# Side-chain replacements in a nanobody against a bacterial carrier domain

The target is a carrier domain-containing protein from *Pseudoalteromonas luteoviolacea*.

Target sequence: MINKEQVTDIVYNAICAYLDVERAELSDTSQLEDEWQLDSTEMVCVAVDMEKELGFKLRGLKFSELETISDVINEVLRIADLHEAQERAAEVV

Starting nanobody and first reference, numbered sequentially rather than by an antibody scheme: QVQLQESGGGLVQPGGSLRLSCAASGSGSPPLVMGWYRQPPGKQREWVATILIDGYPYYADSVKGRFAISRDNAKNTVYLQMNDLKPEDTAVYYCNALDGRARSWGQGTQVTVSS

Co-folded model of the target and the binder:
Amino acid sequence: MINKEQVTDIVYNAICAYLDVERAELSDTSQLEDEWQLDSTEMVCVAVDMEKELGFKLRGLKFSELETISDVINEVLRIADLHEAQERAAEVV
Amino acid sequence: QVQLQESGGGLVQPGGSLRLSCAASGSGSPPLVMGWYRQPPGKQREWVATILIDGYPYYADSVKGRFAISRDNAKNTVYLQMNDLKPEDTAVYYCNALDGRARSWGQGTQVTVSS
């Protein structure tokens, strides 16, 4: 089960690696596009990198609604919860 | 370096359709991510759609349901089918490709939606 702390670390690590910055330069309220010029297409690339660490695809991510790092964390958590529910349903069969 | 060439722009009436194409050259393999941005008159460039190498698409809310992005990796080409066009879709449309941090832009193609 992936928790918020693990998702937070995965999100920060992926964004830091893409921007080539230290984690201390970012916060949950950091503005992706307005502050860091990280647009929706670049966030698709960041999401692909997160998928490698998560072990599942981040299909259905609503990039146009992601304004802050907190928004990314919450959206990834939502998808992770859906993925876990699908995995548990498959295990019952 | 990847070079991008857009085509298919033009003048169309509201409710009409256009199909944009963007051919990529100068690289041996298809880019991981390709997509479209647009710049309306007097406004900043805005995201329209993105497509992954496996064909999975993402859309801006303003075009979802009206535009369809697709790609042909054998031809290194991305397409944007634009249906039910509105005056607010008037813009210069730019193709882009992104492979890691390596970003390339096309020169743009004008789309004008006017009665």

All structures and outcomes here are computed, and none comes from measurement.

## Round 1: leucine 98 to phenylalanine

Replacing binder leucine 98 with phenylalanine ranks far lower than the reference. Leu98, in CDR3, rests against the target's helical Thr41, Glu42 and Cys45, whereas the variant has no reliable binding pose. A rigid ring may be too bulky here.

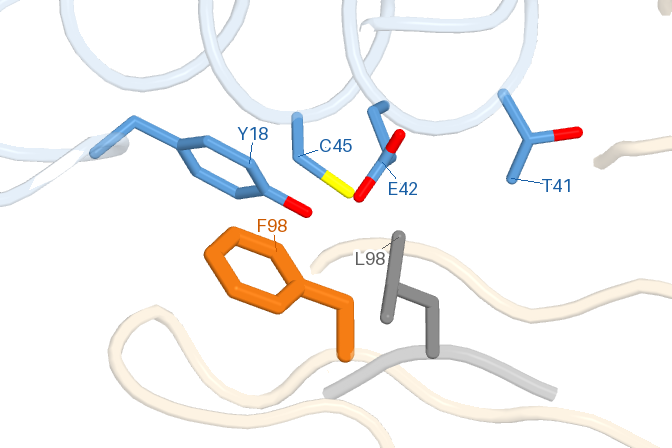
Leucine 98 to phenylalanine near target Thr41, Glu42 and Cys45, with the old side chain gray, the new one orange and target residues blue. Dashes in these pictures mark polar contacts in a single prediction; some don't hold up in repeat predictions, and the text doesn't count them.

## Round 2: tyrosine 56 to arginine, glycine 100 to tyrosine

Changing tyrosine 56 to arginine and glycine 100 to tyrosine is predicted to destabilize the complex greatly. In CDR2, Tyr56 lies against target Arg59 and hydrogen-bonds to the Gly60 backbone; in CDR3, Gly100 grazes target Tyr18 and Cys45. The variant cannot be placed confidently. Charge repulsion at 56 or crowding at 100 could be responsible.

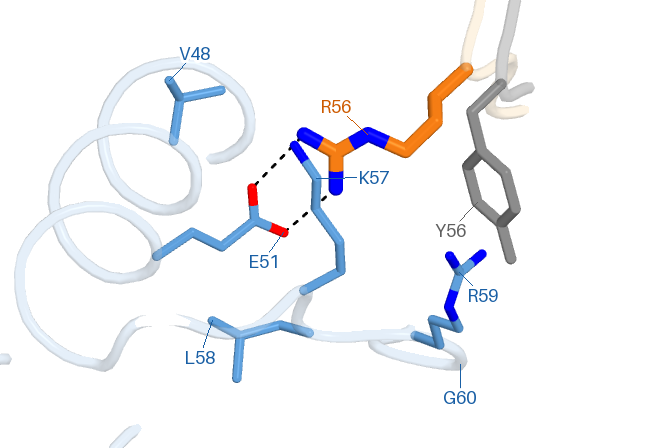
Tyrosine 56 to arginine near target Lys57, Arg59 and Gly60.

## Round 3: valine 33 to isoleucine, leucine 52 to isoleucine

With valine 33 and leucine 52 both changed to isoleucine, the rank is essentially unchanged, and the reference stays. Ile33 in CDR1 preserves the packing on target Val44 and Cys45. In CDR2, Leu52 packs against Val44, while Ile52 only brushes it. Both replacements keep the patch hydrophobic, which may explain the tolerance.

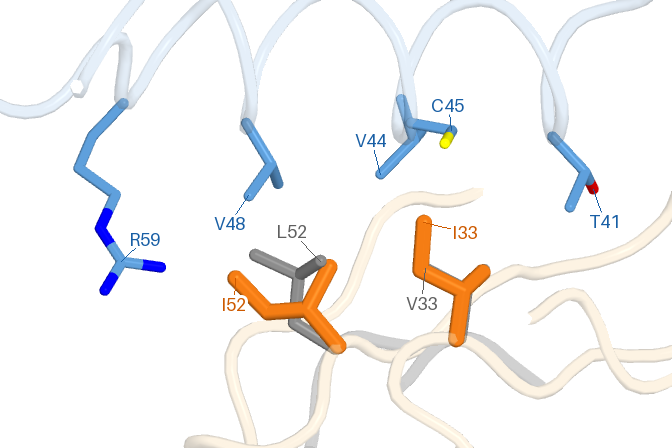
Valine 33 and leucine 52 to isoleucine near target Val44, Cys45 and Val48.

## Round 4: tyrosine 58 to serine, arginine 103 to valine

Tyrosine 58 to serine, together with arginine 103 to valine, ranks much lower. Tyr58 in CDR2 covers target Val44 and Phe63 and hydrogen-bonds to the backbone of target Leu58. Arg103 in CDR3 forms salt bridges with target Asp39 and Glu42. No dependable pose emerges, and the effects of losing the ring and the charge cannot be separated.

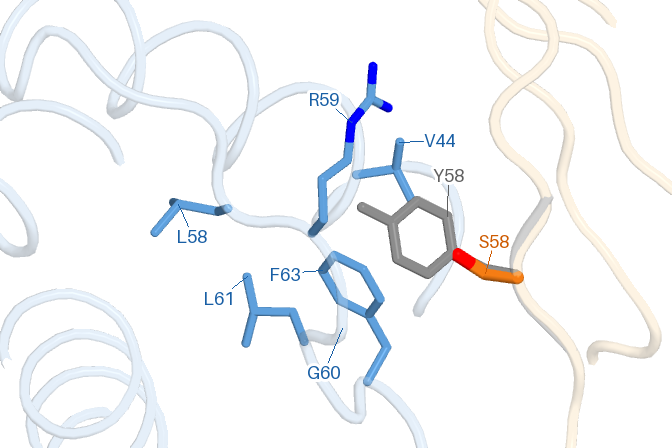
Tyrosine 58 to serine, overlaid on the reference pose near target Val44 and Phe63.

## Round 5: tyrosine 56 to aspartate

Replacing tyrosine 56 with aspartate is predicted to stabilize the complex, and the variant becomes the reference. Asp56 trades the contacts with target Arg59 and Gly60 for a salt bridge to Lys57, so a negative charge appears to suit this basic loop.

The effect spreads. Binder Arg101 gains a salt bridge to target Glu42 and hydrogen bonds to the Trp36 and Gln37 backbone, while binder Tyr37, Thr50 and Leu52 lose some contact. The benefit may therefore come partly from a shift in pose.

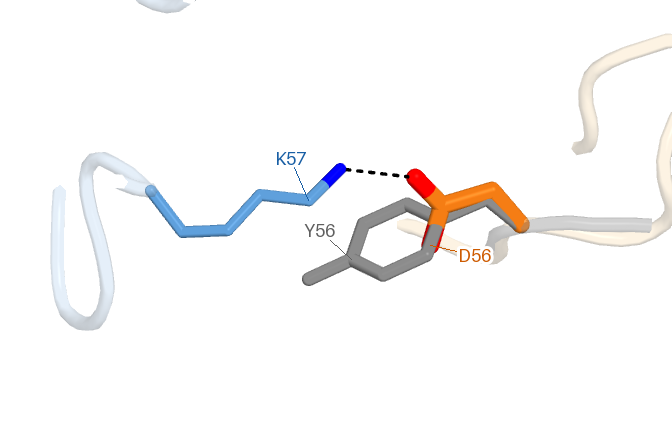
Tyrosine 56 to aspartate beside target Lys57, with the old binder overlaid on the new pose.

## Round 6: tyrosine 58 to proline

Tyrosine 58 to proline ranks far below the reference. Tyr58 packs against target Val44 and Phe63, but with proline the docking is uncertain. Proline probably cannot cover this hydrophobic surface, and it may also distort the binder's backbone.

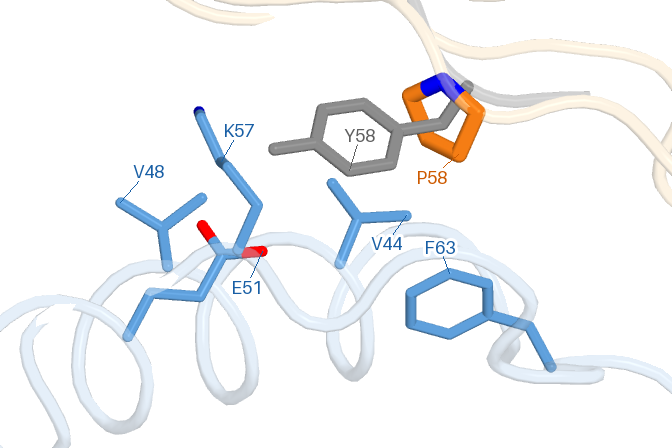
Tyrosine 58 to proline, overlaid on the reference pose near target Val44 and Phe63.

## Round 7: leucine 32 to phenylalanine, alanine 102 to arginine

Changing leucine 32 to phenylalanine and alanine 102 to arginine leaves the rank about level, so neither is kept. These positions, in CDR1 and CDR3 respectively, make no persistent target contact before or after, which fits the neutral result.

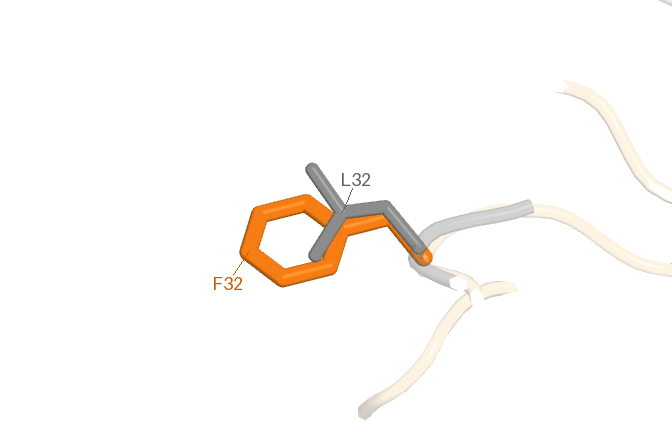
Leucine 32 to phenylalanine, with no target residue close enough to show.

## Round 8: serine 29 to threonine, arginine 103 to serine

Serine 29 to threonine with arginine 103 to serine ranks higher, and both replacements are carried forward. Position 29 in CDR1 stays clear of the target, and Ser103 gives up the salt bridges to target Asp39 and Glu42.

Elsewhere, binder Leu98 gains packing on target Thr41, and Arg101 on Glu42. However, binder Tyr37 loses its hydrogen bond to Asp39, and Asp56 approaches the like-charged target Glu51. These mixed changes do not clearly explain the gain, but the Arg103 salt bridges appear dispensable.

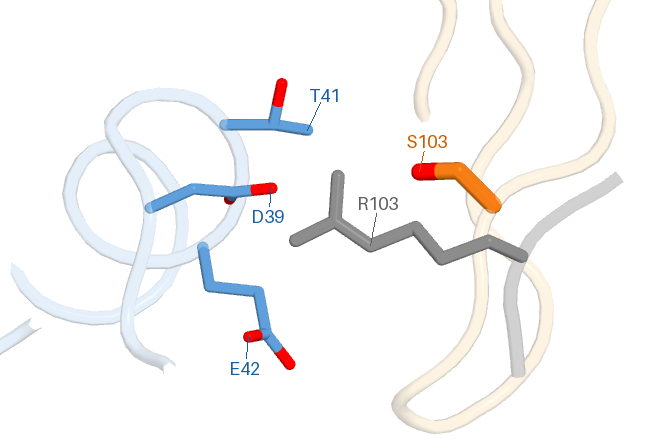
Arginine 103 to serine near target Asp39, Thr41 and Glu42.

## Round 9: threonine 29 to valine, valine 33 to isoleucine

Changing threonine 29 to valine and valine 33 to isoleucine is predicted to be strongly destabilizing. In the reference, Thr29 has no lasting contact and Val33 touches target Cys45. The variant lacks a trustworthy pose, and the contacts do not explain why, since Ile33 was tolerated in round 3.

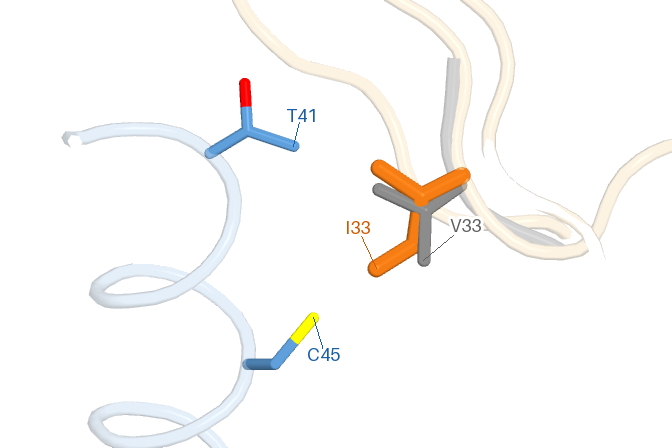
Valine 33 to isoleucine, overlaid on the reference pose near target Thr41 and Cys45.

## Round 10: aspartate 56 to glutamate, arginine 101 to valine

The rank falls sharply with aspartate 56 to glutamate and arginine 101 to valine. Asp56 pairs with target Lys57. Arg101 lies against target Tyr18, bridges to Glu42 and hydrogen-bonds to the Trp36 and Gln37 backbone. No convincing pose remains. Glutamate preserves its position's charge while valine cannot make arginine's polar bonds, so Val101 is the likelier cause.

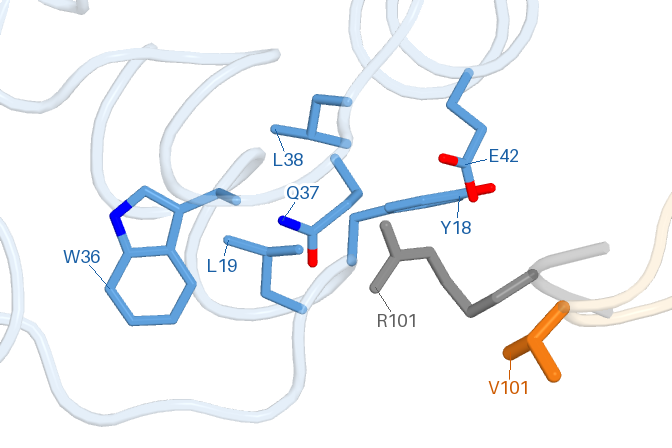
Arginine 101 to valine, overlaid on the reference pose near target Tyr18, Trp36, Gln37 and Glu42.

## Round 11: tyrosine 58 to arginine

Replacing tyrosine 58 with arginine is predicted to destabilize the complex severely. In this reference, Tyr58 spans target Val44, Val48 and Phe63 and hydrogen-bonds to Glu51. Arginine could in principle pair with Glu51, yet the variant finds no assured placement. The ring's hydrophobic packing seems to matter more.

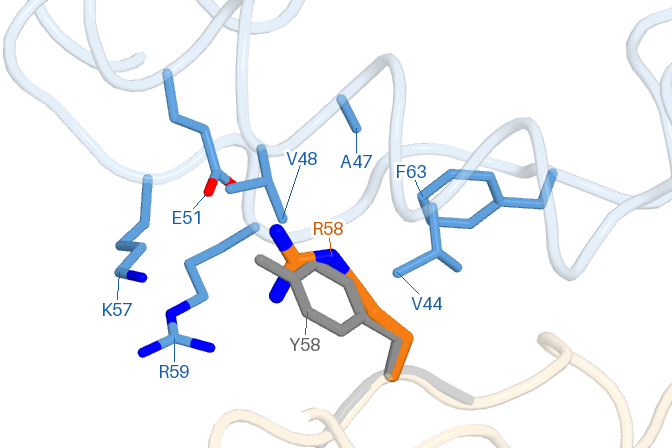
Tyrosine 58 to arginine, overlaid on the reference pose near target Val44, Val48, Glu51 and Phe63.

## Round 12: valine 33 to isoleucine, aspartate 56 to tyrosine

Valine 33 to isoleucine, combined with aspartate 56 to tyrosine, ranks far lower. Val33 contacts target Cys45 and Asp56 pairs with Lys57, but the variant's pose is unresolved. Restoring tyrosine removes the charge favored in round 5, although Ile33 may also contribute.

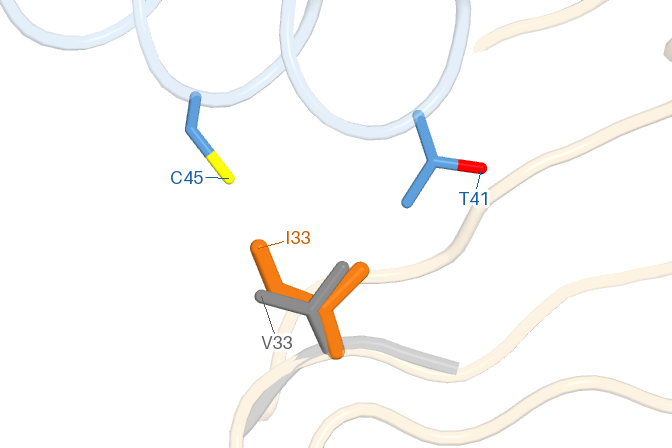
Valine 33 to isoleucine, overlaid on the reference pose near target Thr41 and Cys45.

## Round 13: threonine 50 to aspartate

Threonine 50 to aspartate ranks much lower than the reference. Thr50 in CDR2 sits against target Val44, whereas Asp50 contacts and hydrogen-bonds to Thr41. Meanwhile, binder Val33 loses its packing on target Cys45, and Leu98 and Arg101 lose theirs on Glu42. The new hydrogen bond probably cannot repay that loss and the cost of a charge beside hydrophobic surface.

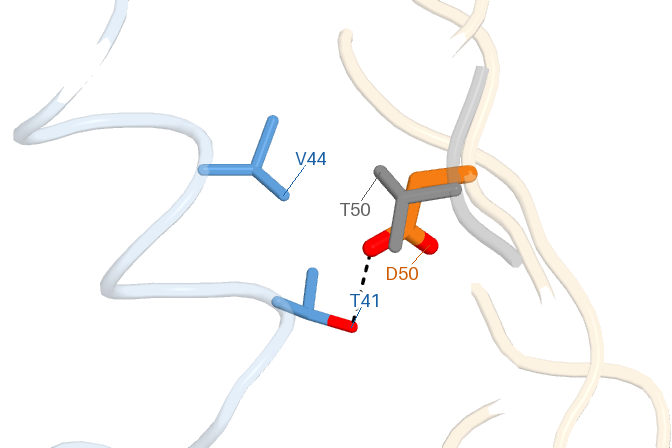
Threonine 50 to aspartate near target Thr41 and Val44.

## Round 14: tyrosine 58 to alanine, glycine 100 to alanine

A large destabilization is predicted when tyrosine 58 and glycine 100 both become alanine, and the binding geometry is left in doubt. Alanine is too short to reproduce Tyr58's coverage of target Val44, Val48 and Phe63. Gly100 only skims target Tyr18 and Glu42. Rounds 6 and 11 suggest that losing the ring could suffice, leaving Ala100's effect unknown.

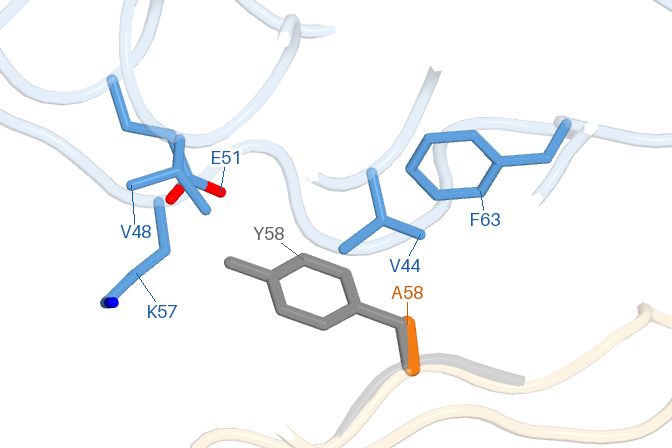
Tyrosine 58 to alanine, overlaid on the reference pose near target Val44, Val48 and Phe63.

## Round 15: arginine 101 to tyrosine

Changing arginine 101 to tyrosine ranks far lower, and the variant has no credible pose. A ring might still lie against target Tyr18, but it cannot form the salt bridge to Glu42 or readily replace the bonds to the Trp36 and Gln37 backbone. This site appears to need arginine's charge and hydrogen-bond donors.

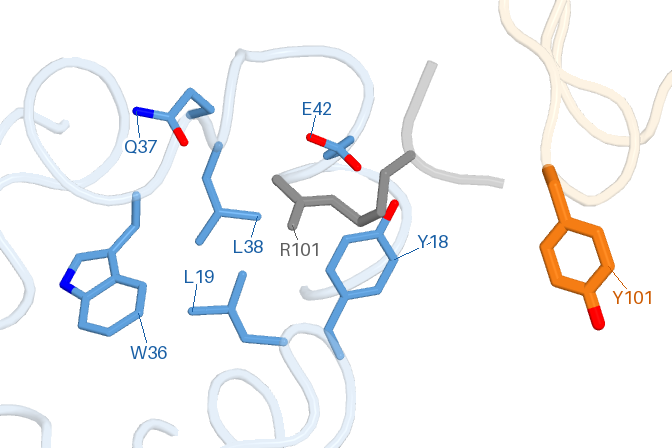
Arginine 101 to tyrosine, overlaid on the reference pose near target Tyr18, Trp36, Gln37 and Glu42.

## Round 16: leucine 32 to phenylalanine, leucine 52 to valine

Leucine 32 to phenylalanine with leucine 52 to valine is predicted to stabilize the complex, and the pair enters the reference. Unlike Leu32, Phe32 reaches target Cys45. Val52, like Leu52, only skirts target Val44 and Val48, and binder Trp47 loses its contact with Val44. The added packing may help, but Phe32 made no steady contact in round 7, so its value seems to depend on the surrounding sequence.

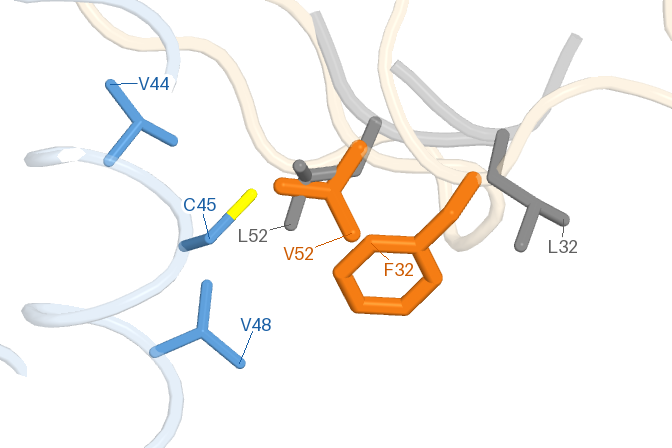
Leucine 32 to phenylalanine and leucine 52 to valine near target Val44, Cys45 and Val48.

## Round 17: threonine 29 to serine, valine 33 to isoleucine

Changing threonine 29 to serine and valine 33 to isoleucine ranks lower, so the reference stands. Position 29 remains out of contact. Ile33 adds packing on target Val44 while retaining Cys45, but binder Phe32 loses Cys45. The two neighbors may compete for space, though Ser29 could also play a part.

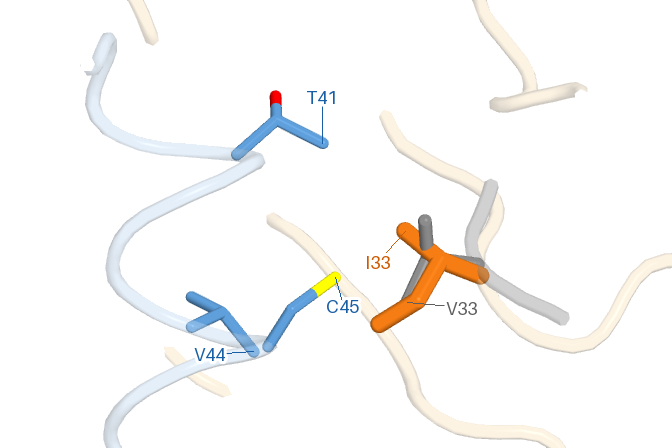
Valine 33 to isoleucine near target Thr41, Val44 and Cys45.

## The resulting design

The best design comes from round 16 and carries Thr29, Phe32, Val52, Asp56 and Ser103. It ranks far higher than the starting nanobody, and its interface is predicted with confidence.

Final sequence: QVQLQESGGGLVQPGGSLRLSCAASGSGTPPFVMGWYRQPPGKQREWVATIVIDGDPYYADSVKGRFAISRDNAKNTVYLQMNDLKPEDTAVYYCNALDGRASSWGQGTQVTVSS

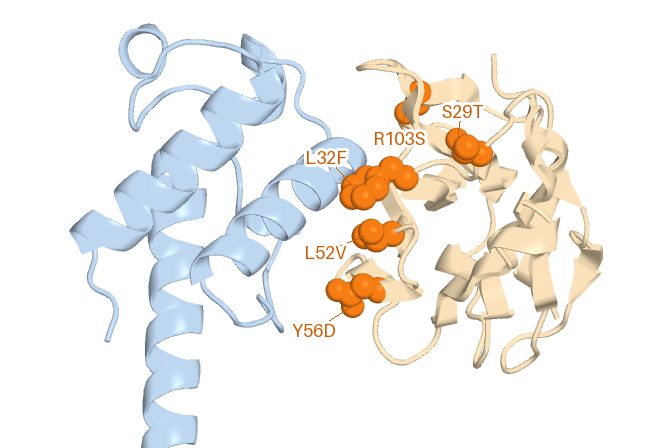
The whole final complex, with the target pale blue, the binder pale orange and side chains that differ from the start as orange spheres.

## What this target wants from a binder

The predictions favor hydrophobic coverage of the target's helical face. Binder Tyr58 covers Val44, Val48 and Phe63 and hydrogen-bonds to Glu51, and every variant lacking it ranks far lower. Framework Trp47 rests on target Ser40 and Phe63, while binder Phe32 and Val33 share Cys45. Binder Leu98 fits against target Thr41 and Glu42, and Tyr37 and Asn96 hydrogen-bond to Thr41.

Around this core, the predictions favor specific charges. Aspartate at binder position 56 pairs with target Lys57 and Arg59 in the final design, despite nearby Glu51. Arginine at 101 engages target Glu42, Tyr18 and the Trp36 and Gln37 backbone. Position 103 can do without a salt bridge.

The replacements to avoid, on these predictions, are phenylalanine at 98, aspartate at 50 and the loss of Tyr58 or Arg101. Valine is the safer choice at 33: isoleucine, tested only alongside other replacements, never appears in a design that ranks higher than its reference.